# Nanobody mutations against a Eubacterium N-acetyltransferase

The target is UDP-4-amino-4,6-dideoxy-N-acetyl-beta-L-altrosamine N-acetyltransferase from Eubacterium.

Target sequence: MENKIIKIRNIGLEDTDYIVKWRNNPRVFHNFIFDQKLTKEMHLNWMNSKVKSGGVEQFIVLESERPIGSFYFRDIDKKNKSAEYGIFIGEDSAIGKGYGNYIAKKALEYAFDVLDLETVNLRVFEDNKIAIKSYENAGFVKTDYAEEVIKSGEKRTVIFMKMEKRKYEQN

Starting nanobody, numbered sequentially: QVQLQESGGGLVEAGGSLRLSCLGSGLRFSFLDMGWFRQAPGKEREFVASILVGADITNYADSVKGRFTISRDNAKNTVYLQMSSLKPEDTAVYYCAGRRFVKPDVWGQGTQVTVSS

Predicted structure:
């Protein structure tokens, strides 16, 4: 059975130029908690350590064979069965198509059915209302926990959201 | 655990219409990409239409574009295929399928559609 509109595959070293481009896109960068422009060397270190060791699993999303973005699970904790979900849609032409919600639902399937997680967590800036709505549509709920961080010289609030295996299994 | 059951097939004259339904039972229907496939005697199963989870993204085989419409109602765990302007070459067993990212697809038993000339 073939889905010719959206495909998902594991990240490879050949994707490095896309990742660097996307992470440094001002739209993406503004909403990423990490407050440094991404270099090729930084990404290669991530690939050779976190991804290679299995502490991160990362995927490329394609629209009609064109790479448009990426999602990942980081801090995969096999003892506590938890990980942190992250996503960025790097191509501006791919915004506004419902892909955030679609990708989140596919990622949750992988998290619970392949990684055997009990909890998927995420961090998001409180002022990123579009992303929060997309996460809520996929089944994530806000927690009571929040932190303040400095992003590009400004104090911003980061909220935590989670999705639990029990809720996934009831859907 | 997850099961799909097609209904709405039958005999219809060329130019006519039918609406197929696919009722899902079990877990996680709202997480499935859904599709319709068909198999005529002596031929391989072929793609007809699909509808992605969480969005109004649909895709159709060229042979049915403009004549068939796929839709879904997640509250009823049901996917529909509205078929119009039917042709004898649309005669086949029609299968509903639910696509999962990492698990095998879920398939229904099929419903026969026969279009008489």
């Amino acid at each position: 059975m073939e889905n010719k509109i959206i495909k998902i595959r594991n990240i490879g070293l050949e994707d490095t130029d896309y990742i660097v481009k996307w992470r440094n896109n001002p739209r993406v960068f503004h909403n990423f908690i990490f407050d440094q422009k991404l270099t090729k060397e930084m990404h290669l270190n991530w690939m050779n350590s976190k991804v290679k060791s299995g502490g991160v699993e990362q995927f490329i999303v394609l629209e009609s064979e064109r790479p448009i973005g990426s999602f990942y699970f980081r801090d995969i904790d096999k003892k506590n069965k938890s990980a942190e979900y992250g996503i960025f849609i790097g191509e501006d032409s791919a915004i506004g198509k419902g892909y955030g919600n679609y990708i989140a639902k596919k990622a949750l399937e992988y998290a619970f059915d392949v990684l055997d997680l009990e909890t998927v967590n995420l961090r998001v800036f409180e002022d990123n209302k579009i992303a929060i709505k997309s996460y809520e549509n996929a089944g994530f709920v806000k927690t009571d926990y929040a932190e303040e961080v400095i992003k590009s010289g400004e104090k911003r609030t980061v909220i935590f959201m989670k999705m639990e295996k029990r809720k996934y299994e009831q859907n | 655990q997850v099961q799909l059951q097609e209904s709405g097939g039958g005999l219809v004259e060329a130019g006519g219409s039918l609406r197929l339904s696919c009722l899902g039972s079990g877990l996680r229907f709202s997480f499935l990409d859904m599709g319709w496939f068909r198999q005529a005697p002596g031929k391989e199963r072929e793609f007809v239409a699909s509808i992605l989870v969480g969005a109004d993204i649909t895709n159709y085989a060229d042979s049915v574009k403009g004549r068939f419409t796929i839709s879904r109602d997640n509250a009823k765990n049901t996917v529909y295929l509205q078929m119009s302007s039917l042709k004898p070459e649309d005669t086949a067993v029609y299968y509903c399928a639910g696509r999962r990212f990492v698990k095998p697809d879920v398939w229904g038993q099929g419903t026969q559609v026969t279009v008489s000339s």

All structures and binding effects described here are computed, not measured.

## Leu27Val/Phe29Ile/Leu52Tyr

In the binder's CDR1, Leu27 and Phe29 graze target Asn171, while Leu52 in CDR2 rests against target Asn3 and Tyr102. The predicted verdict is an impaired binder. No reliable pose emerges. Tyrosine may crowd the site, but its effect is not isolated.

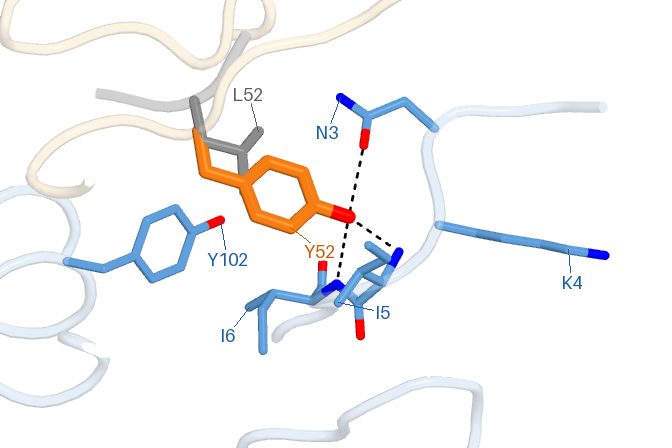
Leu52Tyr near target Asn3, Lys4 and Tyr102, with the old side chain gray, the new one orange and target residues blue. The close-ups each come from a single predicted structure, whose polar contacts are dashed; a bond that most other predictions lack is treated as absent in the text.

## Ser30Lys/Phe31Met/Asp105Arg

Binder Ser30 brushes target Lys105 and Asn171, Phe31 lies against target Lys105, Leu108, Tyr168 and Asn171, and CDR3's Asp105 meets target Met1. The prediction reads as a probable loss in affinity. The binding mode is uncertain, though added positive charge may suit this lysine-rich surface poorly.

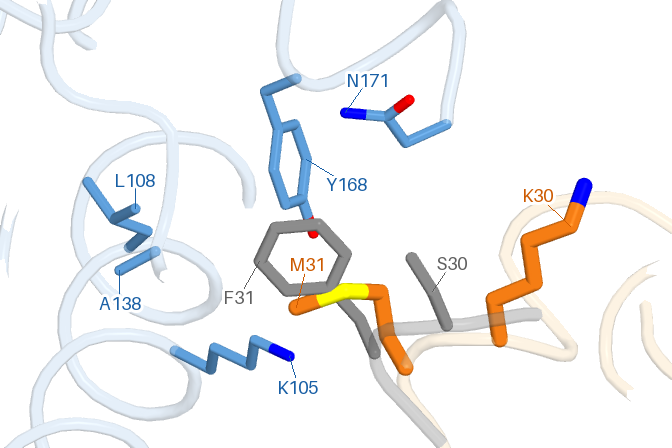
Phe31Met and Ser30Lys near target Lys105, Tyr168 and Asn171.

## Phe101Val

The binder's Phe101, in CDR3, contacts target Ile8, Lys106, Glu109 and Tyr110, and its backbone hydrogen-bonds to Glu109. Predicted affinity falls relative to the parent sequence. The mutant cannot be placed with confidence, suggesting that the starting interface depends on the ring's packing.

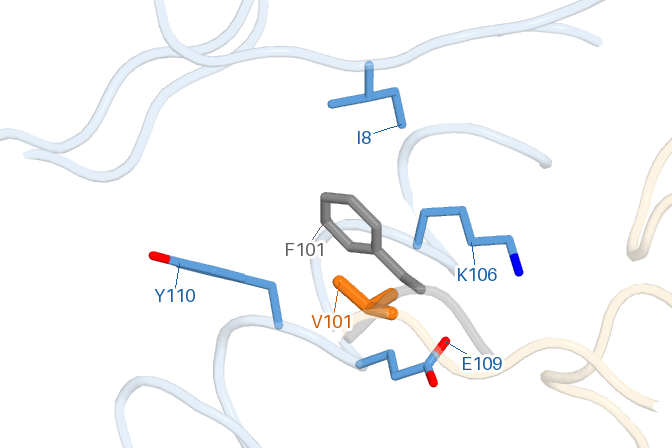
Phe101Val near target Ile8, Lys106, Glu109 and Tyr110.

## Leu27Phe/Asp33Thr/Arg99Leu

Binder Leu27 skims target Glu169 and Asn171. Asp33, in CDR1, hydrogen-bonds to target Tyr102 and forms a salt bridge with Lys106, while Arg99, in CDR3, bonds to the backbone of target Met1 and Glu2. With these mutations, computed affinity is lost. No dependable pose remains, and removing those polar anchors is a plausible cause.

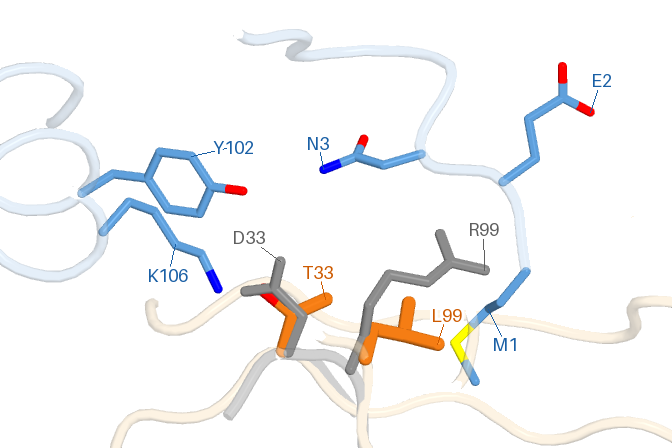
Asp33Thr and Arg99Leu, laid onto the earlier design's pose, near target Met1, Glu2, Tyr102 and Lys106.

## Arg99Asp

Binder Arg99 lies along target Met1 and Glu2, hydrogen-bonding to their backbone. Against the parent sequence, this mutant's predicted binding is judged better, and the mutation is carried forward.

Asp99 keeps a backbone hydrogen bond to Met1 and gains a salt bridge with target Lys4. Binder Asp33 also pairs with Lys4, and framework Phe47 reaches target Asn3. Reversing the charge probably lets the lysine settle between the binder's carboxylates.

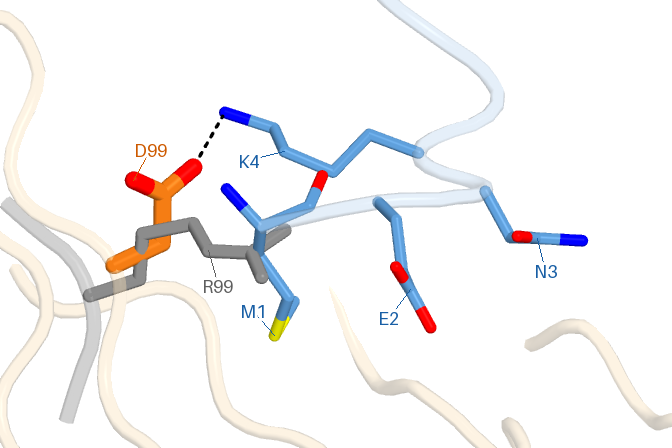
Arg99Asp beside target Met1, Glu2, Asn3 and Lys4.

## Asp56Asn

Binder Asp56, in CDR2, has no lasting contact with the target. The modelled verdict is a weaker binder. Asn56 makes none either, and a backbone hydrogen bond between binder Arg28 and target Asn171 disappears. Local contacts do not explain the result.

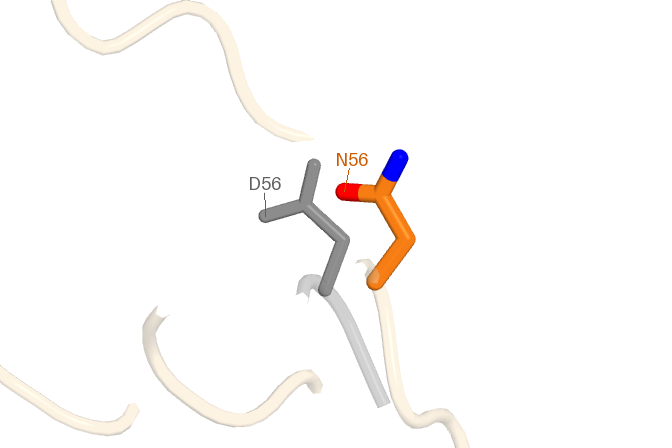
Asp56Asn, with no target residue near enough to draw.

## Met34Leu/Gly54Glu/Phe101Val

Binder Met34, in CDR1, grazes target Met1, and the backbone of Gly54, in CDR2, bonds to target Asn101. Phe101 sits against the target helix bearing Lys106, Glu109 and Tyr110. The prediction points to a probable gain in affinity, and this mutant becomes the parent sequence.

Glu54 lies against target Asn101 and Tyr102 and forms a salt bridge with Lys105. Val101 retains the helix contacts and the backbone bond to Glu109, while Leu34 stays peripheral. Since valine alone was unfavorable in the starting design, the new salt bridge or the inherited Asp99 may compensate, but no mutation can take sole credit.

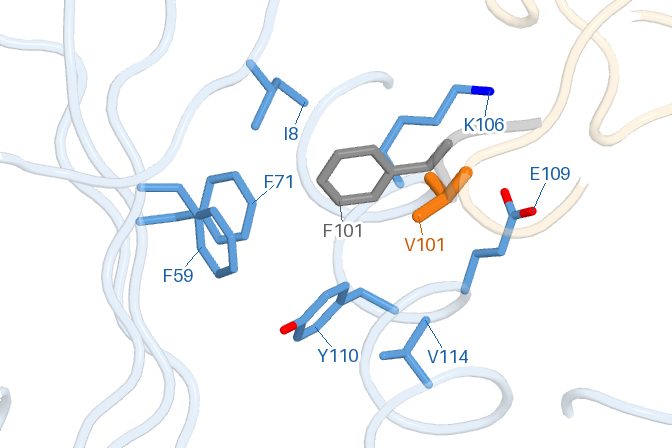
Phe101Val near target Ile8, Lys106, Glu109, Tyr110 and Val114.

## Pro104Arg

Binder Pro104, in CDR3, does not consistently touch the target. Computed affinity drops below that of the parent sequence. Arg104 finds no partner either, so contacts offer no explanation.

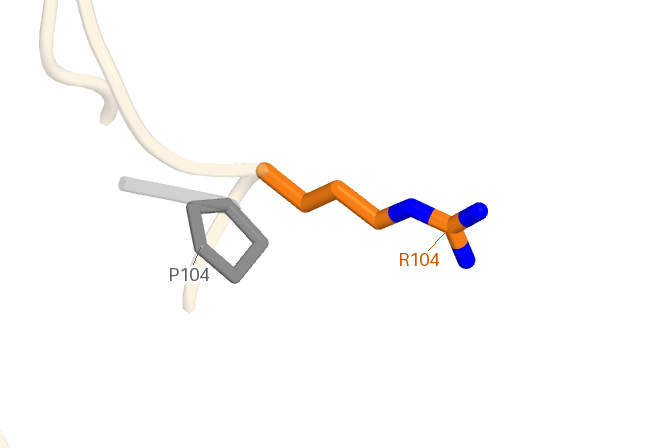
Pro104Arg, with no target residue within drawing range.

## Glu54Gly/Asp99Phe/Lys103Gly

Binder Glu54 and Asp99 pair with target Lys105 and Lys4 respectively, while CDR3's Lys103 now has no stable contact. As a result of these mutations, much predicted affinity is lost.

Gly54 recovers its backbone bond to target Asn101 and Phe99 still touches Met1, but both salt bridges vanish. Binder Asp33 and Leu52 also stop packing against Lys4. The lost charge pairing is the likeliest cause, although the individual costs are unresolved.

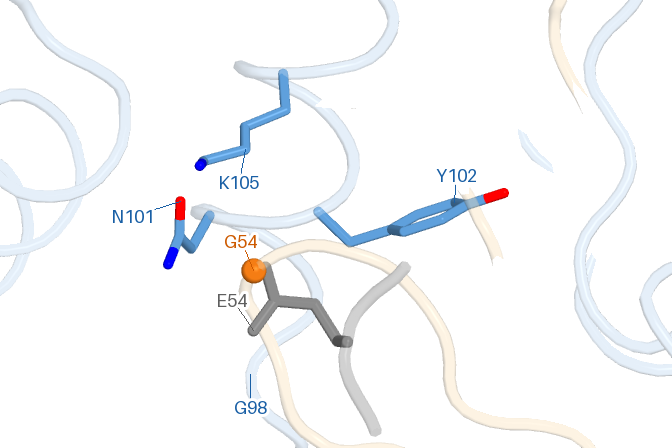
Glu54Gly near target Asn101, Tyr102 and Lys105.

## Ser50Gly/Glu54Thr/Ala97Glu

Binder Ser50 (CDR2) and Ala97 (CDR3) lightly touch the target's N-terminus, and Glu54 pairs with target Lys105. Modelled binding is judged worse than the parent sequence's.

Thr54 preserves packing with target Asn101 and Tyr102 but cannot form the salt bridge. Gly50 loses touch, Glu97 only grazes target Met1, and binder Asp105 releases Met1. Either the missing charge or the loosened N-terminus could be responsible.

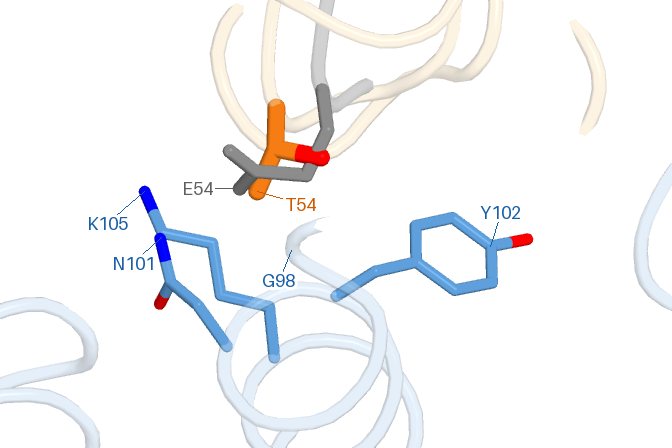
Glu54Thr near target Asn101, Tyr102 and Lys105.

## Asp56Asn in the Glu54 background

Binder Asp56 still lacks a steady partner in the current parent sequence. The predicted verdict is an equivalent binder, and the mutation is not kept. Asn56 just brushes target Lys97, apparently too lightly to matter.

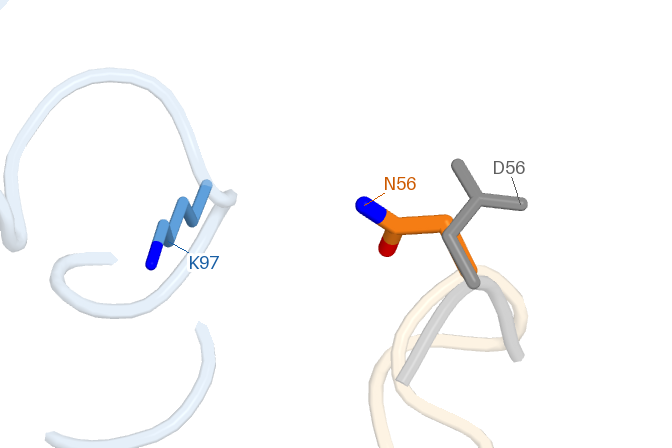
Asp56Asn near target Lys97.

## Phe31Leu/Asp56Asn/Pro104Arg

Binder Phe31 rests on target Tyr168 and Asn171, with a backbone hydrogen bond to Lys106. Asp56 and Pro104 have no regular partners. The prediction indicates a large gain in affinity, and all three mutations enter the parent sequence.

Leu31 keeps the Tyr168 packing and the Lys106 bond. Binder Arg28 and Ser30 gain hydrogen bonds to target Asn171, perhaps because the smaller leucine lets CDR1 settle closer. Asn56 now bonds to the backbone of target Lys97, binder Ile57 reaches target Tyr102, and Arg104 remains unengaged. Neither Asp56Asn nor Pro104Arg helps alone, which points to Leu31 or to cooperation among the mutations, but Phe31Leu is not tested separately.

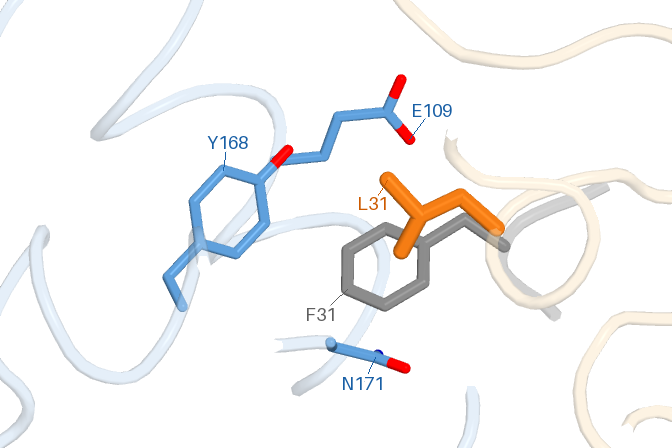
Phe31Leu near target Glu109, Tyr168 and Asn171.

## Thr58Leu

Binder Thr58, in CDR2, makes glancing contact with target Ile5. Predicted affinity stays about level, and the parent sequence is retained. Leu58 is just as marginal, so its extra hydrophobic surface probably goes unused. Binder Ser30 loses its bond to target Asn171 without evident cost.

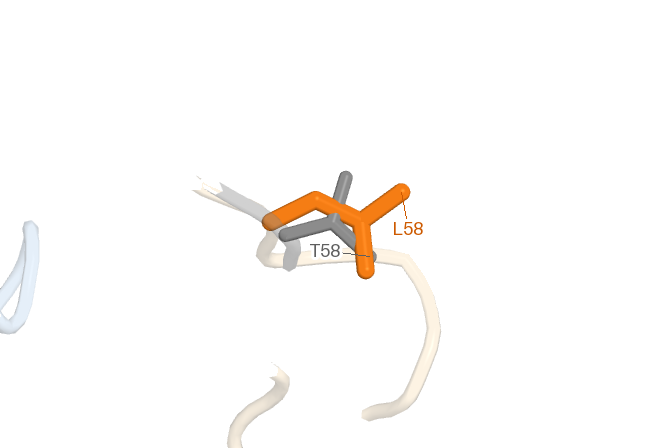
Thr58Leu, with no target residue close enough to show.

## Leu31Asn

Binder Leu31 leans on target Tyr168 and bonds through its backbone to Lys106. With asparagine here, computed affinity is lost.

Asn31 keeps the backbone bond but trades packing for a hydrogen bond to Tyr168. Binder Arg28 gains salt bridges with target Asp113 and Glu169, yet gives up its bonds to the backbone of Tyr168 and Asn171, and Ser30 also releases Asn171. Nonpolar packing here seems to be worth more than the new polar contacts.

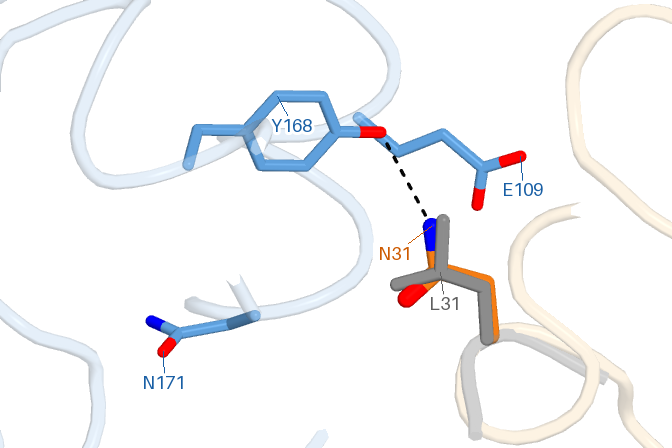
Leu31Asn near target Glu109, Tyr168 and Asn171.

## Asp33Leu/Gly35Phe/Ala97Val

Binder Asp33 forms salt bridges with target Lys4 and Lys106 and hydrogen-bonds to Tyr102. Gly35, in CDR1, and Ala97 only skim target Met1. Predicted binding is judged far worse than the parent sequence's. No credible pose is found. Leucine cannot replace the aspartate's polar bonds, and the bulkier residues at 35 and 97 may also disturb the nanobody's own packing.

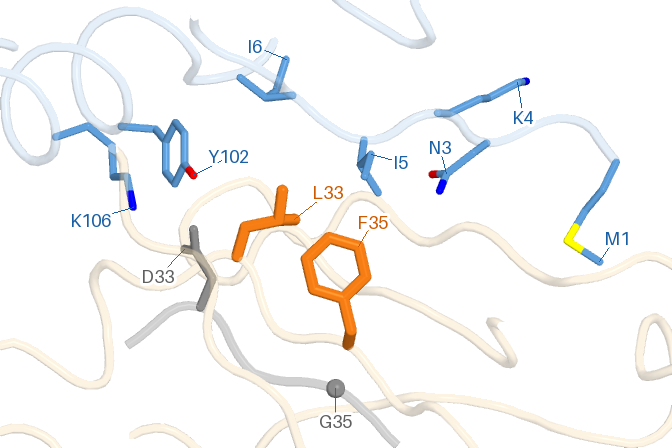
Asp33Leu and Gly35Phe near target Met1, Lys4, Tyr102 and Lys106.

## The final design and what the target favors

The best design carries Phe31Leu/Met34Leu/Gly54Glu/Asp56Asn/Arg99Asp/Phe101Val/Pro104Arg. It is predicted to bind far better than the starting nanobody, with a confidently modelled interface.

Final sequence: QVQLQESGGGLVEAGGSLRLSCLGSGLRFSLLDLGWFRQAPGKEREFVASILVEANITNYADSVKGRFTISRDNAKNTVYLQMSSLKPEDTAVYYCAGDRVVKRDVWGQGTQVTVSS

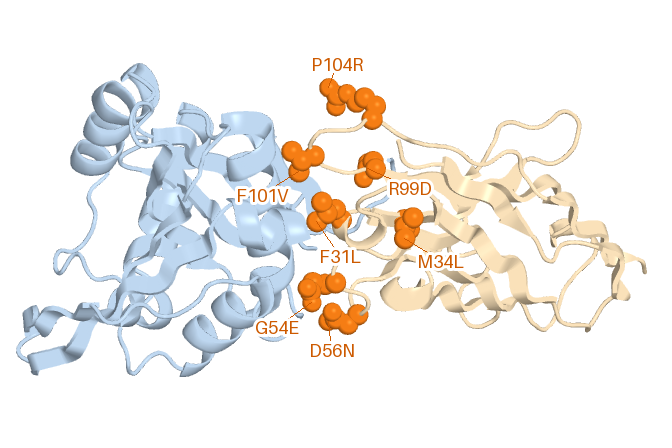
The final complex, with the target pale blue, the binder pale orange and side chains that differ from the start as orange spheres.

The predictions favor acidic binder residues facing the target's lysines: Asp33 for Lys4 and Lys106, Asp99 for Lys4, and Glu54 for Lys105. Only the benefit of Asp99 is isolated by a single mutation. Positive charge has a place opposite target Glu109 and Asp113, where binder Arg100 forms salt bridges.

The modelled packing uses nonpolar side chains: binder Leu52, Val53 and Ile57 around target Tyr102, Leu31 against Tyr168, and Val101 against Lys106, Glu109 and Tyr110. At the edges, binder Arg28 and Ser30 hydrogen-bond to the target's C-terminus, Asn56 to Lys97, and Asp105 to Met1.

The predictions argue against removing the acids at binder positions 33, 54 and 99 or placing asparagine at 31. Added bulk at 35 or 52 is suspect, though tested only in combination. Phe101Val, Asp56Asn and Pro104Arg each fare poorly alone in at least one background, so they are favored only alongside their accompanying mutations.